Substitutions in a nanobody against a Motilibacter anti-anti-sigma factor

The target was an anti-anti-sigma factor from Motilibacter, possibly a single domain of the protein.

Target sequence: MDLSNWWAEHEPGRTTVAVTGEIDLESGPRLREFLASELTQLHAGLLLLDTGGVTFCDSSGLQAFVATLRRAKLLGIELVLQVEDGSRFARFLELAGVADLFTLEPIRTSG

Starting nanobody, numbered sequentially like the target: QVQLVESGGGLVQPGGSLRLSCAASGFAISIGSMGWYRQAPGKQRELVARFFRSRTTYYADSVKGRFTISGDNAKNTVYLQMNSLKPEDTAVYYCNANIPKGRGGGEIEKYWGQGTQVTVSS

This is the structural model for those sequences.
């Protein structure tokens, strides 16, 4: 079982949050609350979510990302998900039918 | 125990290049974010470049197009390639690591190297 974690880097006009581990029924609500707080503190600009470290995500975890998107839109903040091409997370977004709701930016796999 | 050791600084003429290295120990660079800061005499320390997990990067406007940050997870090392150097780039360059602490709390611990001097002078 991978432990979930996340943290933010604050830069001019943008905040980047790295998300790692399993995002599920237990961790999803906590991630949602963290991201809501980050959006509230961000004046305007961009929230980047680096999901390259996400090892598992189910419907409960997905709800955290979708809820964050809704809040970002309400606040006029752009949300970009950085997703590793070919990952289970990328495939999950496609299968769940929500990939086109997000602005996606690919993460290249290191060779 | 977390340690960051910078190397690669030195004296170079305007238009020259240097490559800074930051060797990390005590943690894997993939678990946090890595950055380069610089501080010129009489100035505040400023963020030069940063990345999360090998892809998310930030560059200060003053270095865009000239500097490139990169990492090598196998060597646990972060690099700053500095091209087309100008006298204004003269500073002590510091490696920074921001490592998440705890579980799902969003808190980080910040670590700094001791710095490496870069002097750009004709």
């Amino acid at each position: 079982m991978d432990l979930s974690n996340w943290w933010a880097e604050h830069e001019p006009g943008r905040t980047t949050v790295a998300v790692t581990g399993e995002i599920d029924l237990e961790s999803g609500p906590r991630l949602r609350e963290f991201l809501a707080s980050e959006l509230t503190q961000l004046h305007a600009g961009l929230l980047l979510l680096d999901t390259g470290g996400v090892t598992f995500c189910d419907s409960s975890g997905l709800q955290a990302f979708v809820a964050t998107l809704r809040r970002a839109k309400l606040l006029g903040i752009e949300l970009v998900l950085q997703v590793e091409d070919g990952s289970r997370f990328a495939r999950f977004l496609e299968l769940a039918g929500v990939a086109d709701l997000f602005t996606l930016e690919p993460i290249r796999t290191s060779g | 125990q977390v340690q960051l050791v910078e190397s690669g600084g030195g004296l170079v003429q305007p238009g020259g290049s240097l490559r800074l290295s930051c060797a990390a120990s005590g943690f894997a660079i993939s678990i946090g974010s890595m950055g380069w800061y610089r501080q010129a005499p009489g100035k505040q320390r400023e963020l030069v470049a940063r990345f999360f997990r090998s892809r998310t990067t930030y560059y200060a406007d003053s270095v865009k197009g000239r500097f490139t940050i990169s990492g090598d997870n196998a060597k646990n090392t972060v690099y700053l390639q500095m091209n087309s150097l100008k006298p204004e780039d003269t500073a002590v360059y510091y490696c920074n690591a921001n490592i998440p602490k705890g579980r799902g709390g969003g808190e980080i611990e910040k670590y700094w190297g001791q710095g490496t001097q870069v002097t750009v002078s004709s």

All structures here were computed rather than measured, and every statement about binding is a prediction drawn from a modeled interface.

The first variant, F52Y in the nanobody's CDR2, was predicted to destabilize the complex relative to the starting design, which served as the reference. Phe52 had rested on the target's strand residues Glu9, Thr16 and Ala18. Tyr52 kept Ala18 but traded the others for Trp7 and Asp50. The nanobody's Tyr58 also lost contact with target Pro12, and its Asn98 stopped packing against target Glu9. The added hydroxyl probably forced the ring into a less suitable position.

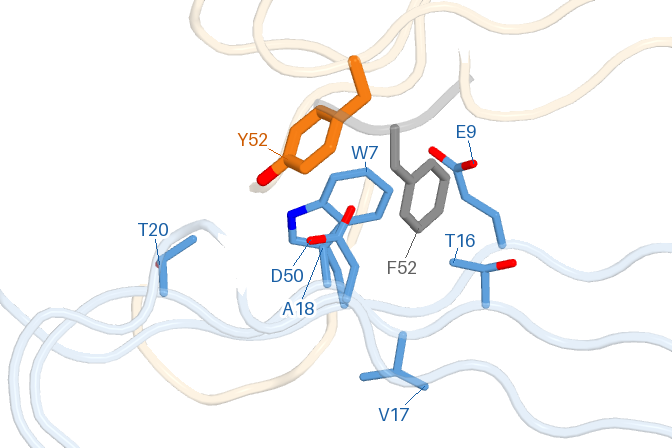
F52Y near target Trp7, Glu9, Thr16, Ala18 and Asp50, with the old side chain in gray, the new one in orange and target residues in blue. The close-ups each come from a single predicted structure, whose polar contacts are dashed; only those that persist from model to model count as bonds in the text.

F52W was predicted to be severely damaging. The calculation could not place this nanobody reliably on the target, so no contacts could be assigned to Trp52. Taken with the tyrosine result, this suggested that the space over target Glu9, Thr16 and Ala18 suited a plain phenyl ring better than a larger aromatic group. Phe52 stayed.

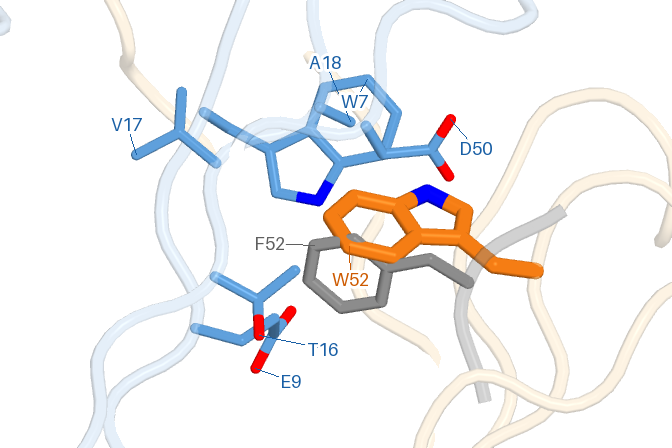
F52W with target Trp7, Glu9, Thr16, Ala18 and Asp50.

With G104A in CDR3, predicted affinity decreased sharply. The backbone of Gly104 had hydrogen-bonded to target Asn5 and Trp6, whereas the alanine variant had no dependable binding arrangement. Glycine can adopt backbone angles that are costly for other residues, so even a methyl group may have disturbed the shape needed for these bonds.

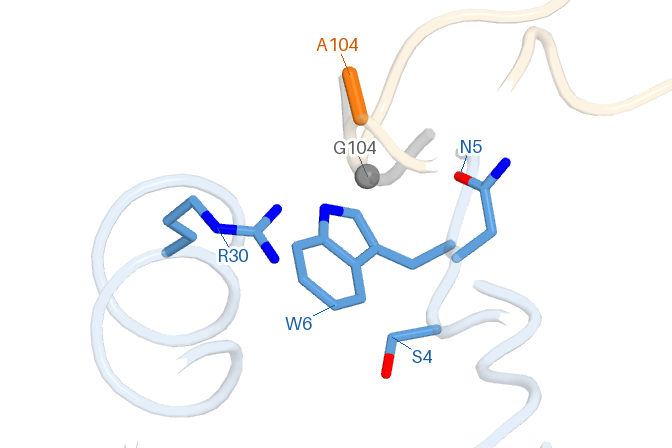
G104A with target Ser4, Asn5, Trp6 and Arg30.

Y58L in CDR2 was disfavored by the calculation. Tyr58 had lain against target Glu11 and Pro12, where a strand gives way to a loop, and with leucine the modeled complex became uncertain. Aromatic rings often stack well on proline, and a shorter, branched side chain may have been a poor replacement for that flat face.

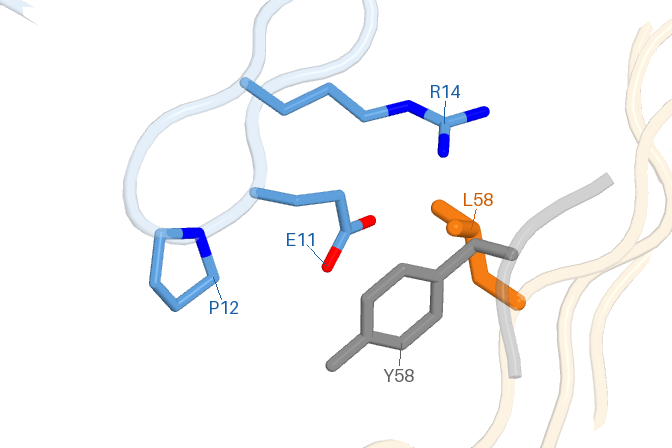
Y58L with target Glu11, Pro12 and Arg14.

R50V, also in CDR2, was predicted to destabilize the complex greatly. Arg50 had packed against target Glu9 and formed a salt bridge with it. Valine has neither the charge nor the reach to do so, and the variant yielded no trustworthy model of binding. A likely cost was leaving the target's carboxylate at the interface without a positive partner.

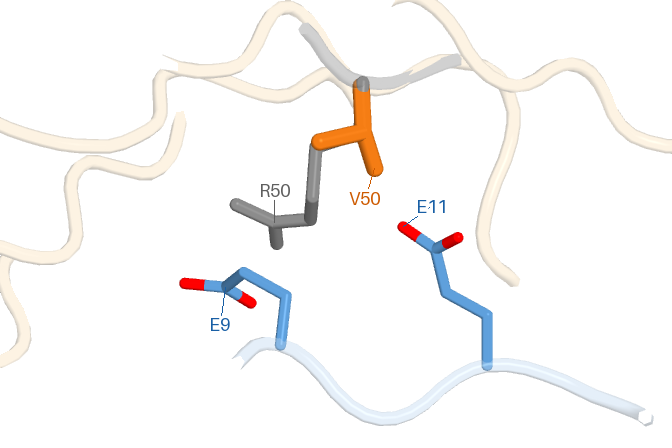
R50V laid onto the reference pose, with target Glu9 and Glu11.

The calculation strongly disfavored R53H in CDR2. Arg53 had only grazed target Thr20, Gly52 and Gly53, yet with histidine the nanobody's position could no longer be established. The loss of such faint contacts did not explain so large an effect.

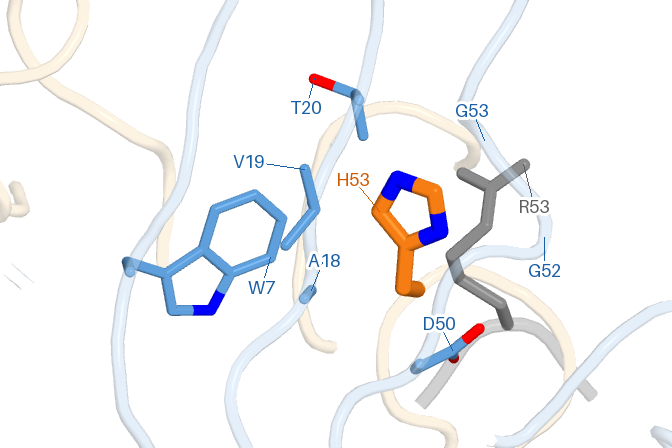
R53H with target Trp7, Ala18, Thr20, Asp50, Gly52 and Gly53.

Predicted affinity increased with R53L. In place of the glancing contacts of arginine, Leu53 packed against Asp50 on a target strand. Elsewhere, the nanobody's Ser33 gained packing against target Trp7, while its Asn98 lost packing against target Glu9. Leucine cannot pair with an aspartate's charge, so the benefit probably came from shape, with a compact aliphatic group settling where arginine and the rigid, polar histidine ring did not. This variant became the reference.

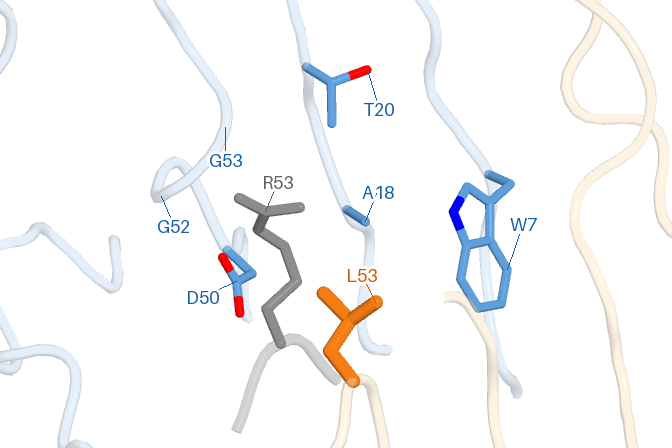
R53L with target Trp7, Ala18, Thr20, Asp50, Gly52 and Gly53.

G105Y in CDR3 was predicted to be highly damaging when added to the Leu53 reference. Gly105 had only brushed target Asn5 and Trp6, and the tyrosine variant gave no reliable complex from which to read new contacts. The loop, as it stood in this reference, may have been unable to present a large ring to the target.

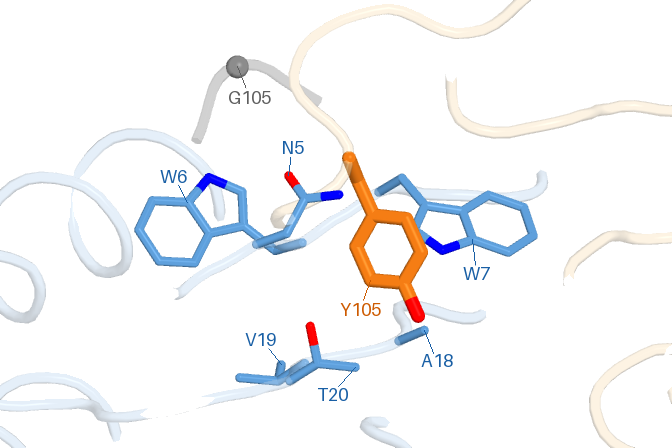
G105Y laid onto the reference pose, with target Asn5, Trp6, Trp7 and Ala18 through Thr20.

Next along CDR3, G106M caused a steep decrease in predicted affinity. Gly106 had been hydrogen-bonded to target Trp6, backbone to backbone, and with methionine the binding mode was unresolved. Such a bond requires the main chains to approach closely, which a side chain here may have hindered.

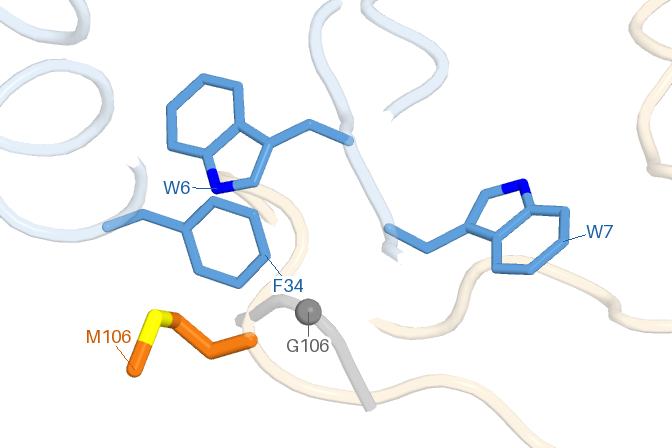
G106M with target Trp6, Trp7 and Phe34.

T57W in CDR2 was heavily disfavored by the calculation. Thr57 had used its backbone to hydrogen-bond with target Arg14. Tryptophan could in principle make the same bond, but the variant could not be positioned with confidence. Replacing a small, strand-favoring residue with a bulky one may have displaced this stretch of backbone.

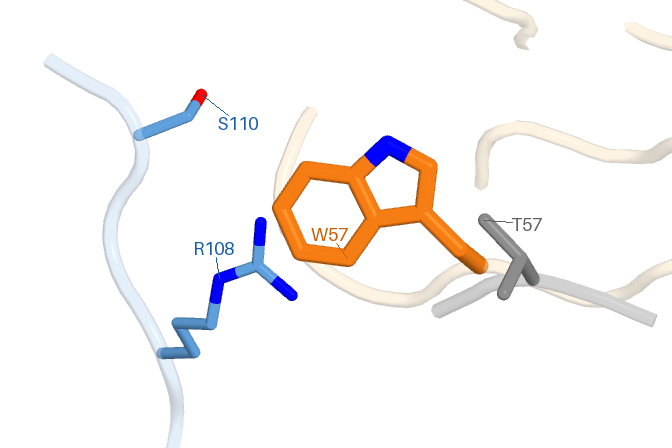
T57W with target Arg108 and Ser110.

G102S in CDR3 was predicted to destabilize the complex markedly. Ser102 preserved the backbone hydrogen bond that Gly102 had made to target Asn5, and the only loss was the packing of the nanobody's Ser33 against target Glu9. These small differences did not account for the size of the penalty, and Leu53 remained the only substitution carried forward.

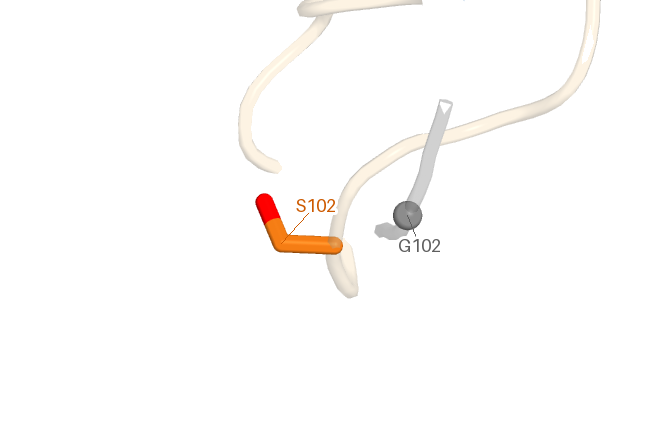
G102S, with no target residue close enough to be drawn.

G106A was predicted to be very damaging. Like methionine, alanine left the model of the complex uncertain, with no assurance that the main-chain bond between Gly106 and target Trp6 survived. Since even a methyl group was rejected, the position probably needed glycine's close approach or its unusual backbone freedom.

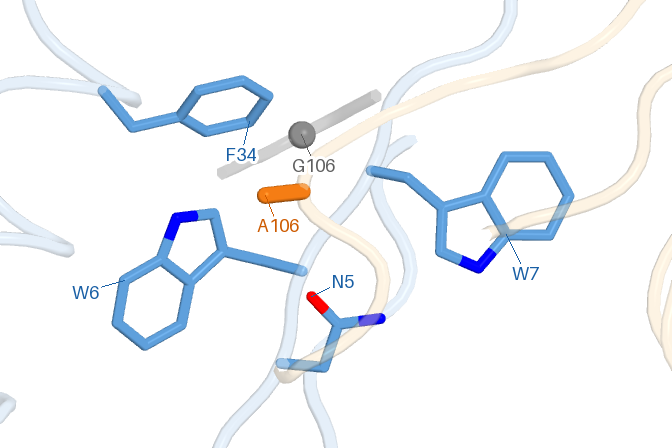
G106A laid onto the reference pose, with target Asn5, Trp6, Trp7 and Phe34.

G102P was predicted to stabilize the complex. Pro102 gave up glycine's backbone hydrogen bond and made only slight contact with target Asn5, but the neighboring nanobody residue, Lys101, gained a backbone bond to that asparagine. Proline restricts the main chain, and it may have held this glycine-rich loop in a useful shape, something serine could not do. The new reference carried both Leu53 and Pro102.

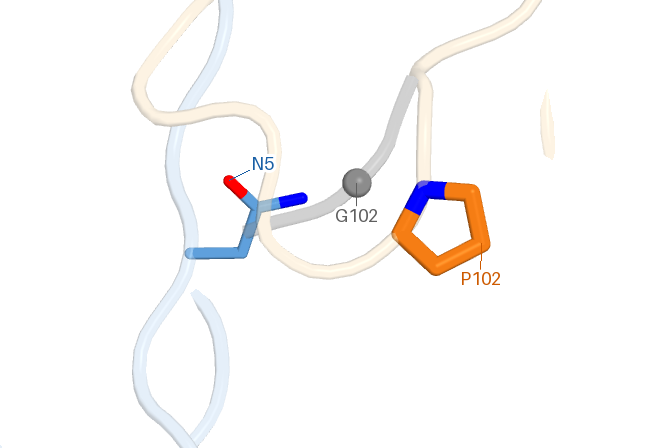
G102P beside target Asn5.

Predicted affinity decreased substantially with I108P, further along CDR3. Ile108 had packed against target Trp7, and the proline variant had no well-defined placement. The substitution removed a branched hydrophobic side chain from the indole ring while also constraining the backbone, and either change could have been responsible.

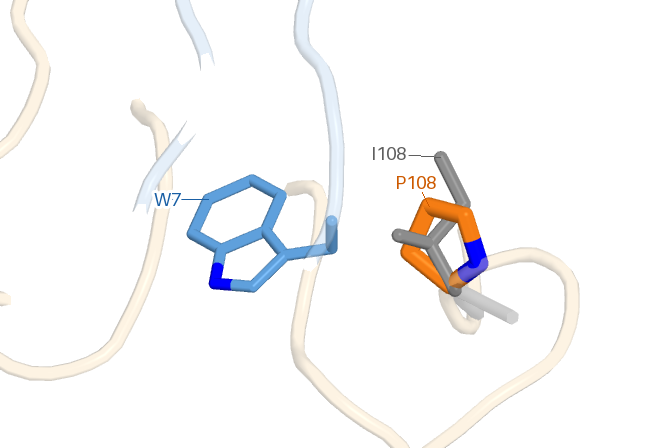
I108P laid onto the reference pose, with target Trp7.

P102Y was strongly disfavored by the calculation. Pro102 had scarcely met target Asn5, so there was little direct contact to lose, yet the tyrosine variant produced no credible complex. With serine and tyrosine both faring poorly, this position appeared to matter for the shape of the loop more than for side-chain contact. Proline was kept.

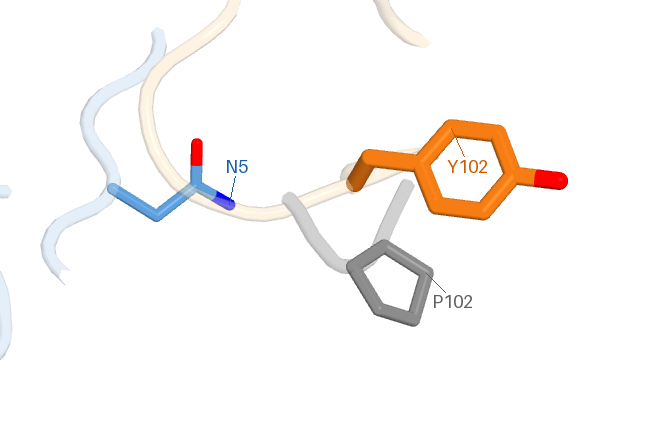
P102Y laid onto the reference pose, with target Asn5.

Y58G in CDR2 was predicted to destabilize the complex severely. In this reference, Tyr58 packed against target Glu11, Pro12 and Arg14. Glycine removed the whole side chain, and the nanobody's placement became doubtful. Together with the milder penalty seen earlier for leucine, this suggested that the patch needed the broad cover of a ring.

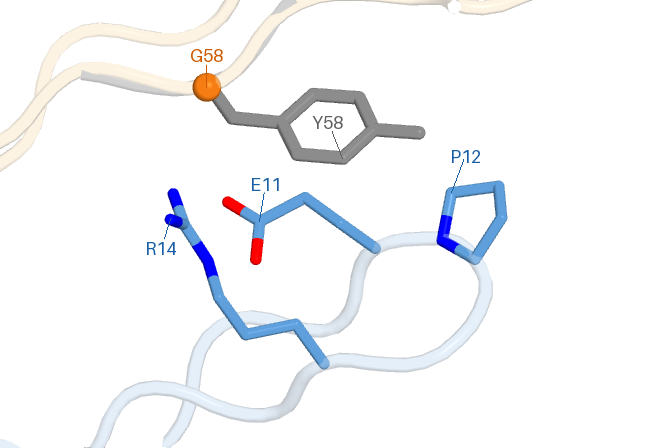
Y58G laid onto the reference pose, with target Glu11, Pro12 and Arg14.

G105Y, now added to the reference containing Leu53 and Pro102, was predicted to be advantageous. In this background, Gly105 already made a backbone hydrogen bond to target Asn5. Tyr105 kept it, packed against target Asn5 and Trp6, and hydrogen-bonded to the backbone of target Ser4. The only sequence difference from the earlier, damaging G105Y variant was Pro102, which may have arranged the loop so that the ring could lie against the target. A substitution rejected in one background could thus be worth revisiting after a nearby change. Tyr105 joined the reference.

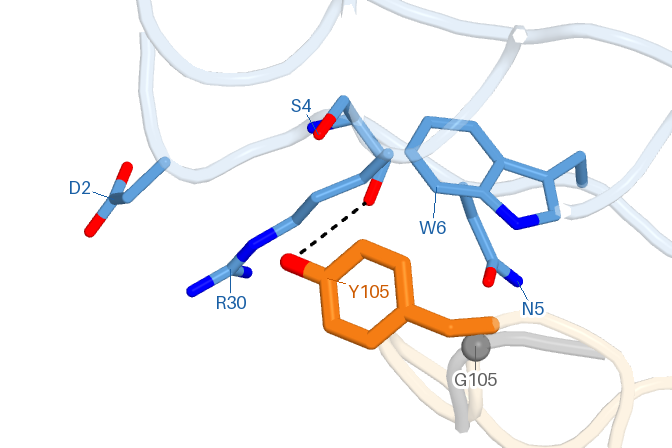
G105Y with target Asp2, Ser4, Asn5, Trp6 and Arg30.

S33D in CDR1 was predicted to be highly damaging. Ser33 had packed against target Trp7 and Glu9 and hydrogen-bonded to Glu9. Asp33 still packed against Trp7 and formed a hydrogen bond with it, but brought a negative charge close to Glu9, and the nanobody shifted on the target. Its Arg50 lost the salt bridge to Glu9, its Phe52 lost packing on that residue, and its framework residue Leu47 left target Glu11. New contacts, from nanobody Phe52 to target Thr20, Pro100 to target Asn5 and a salt bridge from Arg103 to target Asp2, did not compensate. Repulsion between the carboxylates was the likely cause, and Ser33 was retained.

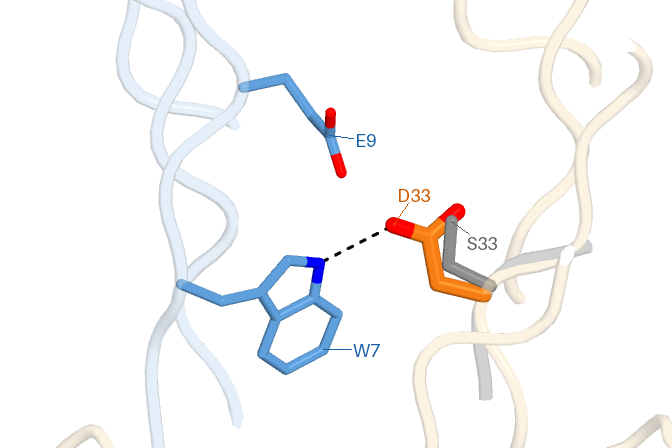
S33D with target Trp7 and Glu9, the old nanobody laid onto the new pose.

The best design overall combined R53L, G102P and G105Y. Its predicted affinity was far higher than that of the starting nanobody, and its interface was modeled with confidence.

Final sequence: QVQLVESGGGLVQPGGSLRLSCAASGFAISIGSMGWYRQAPGKQRELVARFFLSRTTYYADSVKGRFTISGDNAKNTVYLQMNSLKPEDTAVYYCNANIPKPRGYGEIEKYWGQGTQVTVSS

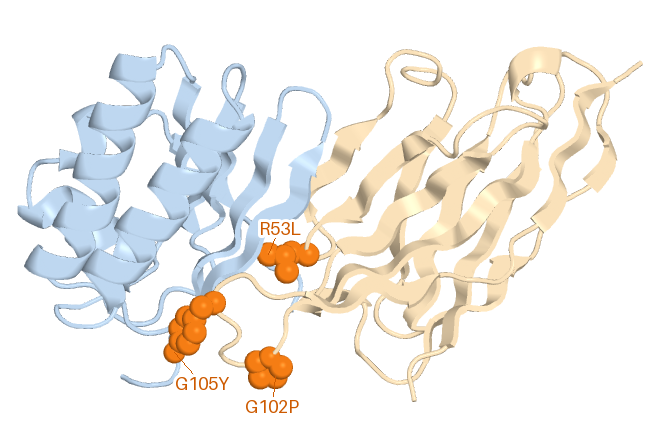
The whole final complex, with the target in pale blue, the nanobody in pale orange and the side chains that differ from the start as orange spheres.

Taken together, the predictions favored a binder that surrounded target Glu9 with complementary partners: a positive Arg50 for the salt bridge, and neutral hydrogen-bonding side chains at Ser33 and Asn98. Removing that positive charge or placing an acid beside Glu9 was strongly disfavored.

On the surrounding strands, the calculation favored closely fitted packing. Nanobody Phe52 covered target Trp7, Glu9, Thr16 and Ala18, and larger rings fared worse. Position 53 was best served by leucine against target Asp50, which in the final model also formed a salt bridge with nanobody Arg55. The nanobody's Pro100 and Ile108 rested on target Trp7, its Tyr58 supplied an aromatic face for target Glu11, Pro12 and Arg14, and its small Thr57 bonded to Arg14 through the backbone. Bulk at 57, a smaller residue at 58 and proline at 108 were all disfavored.

Along target Ser4 to Trp6, the predictions favored a CDR3 shaped for backbone hydrogen bonding, through Lys101, Gly104, Tyr105 and Gly106. That meant avoiding side chains at 104 and 106, choosing proline at 102, and using tyrosine at 105 only with that proline in place.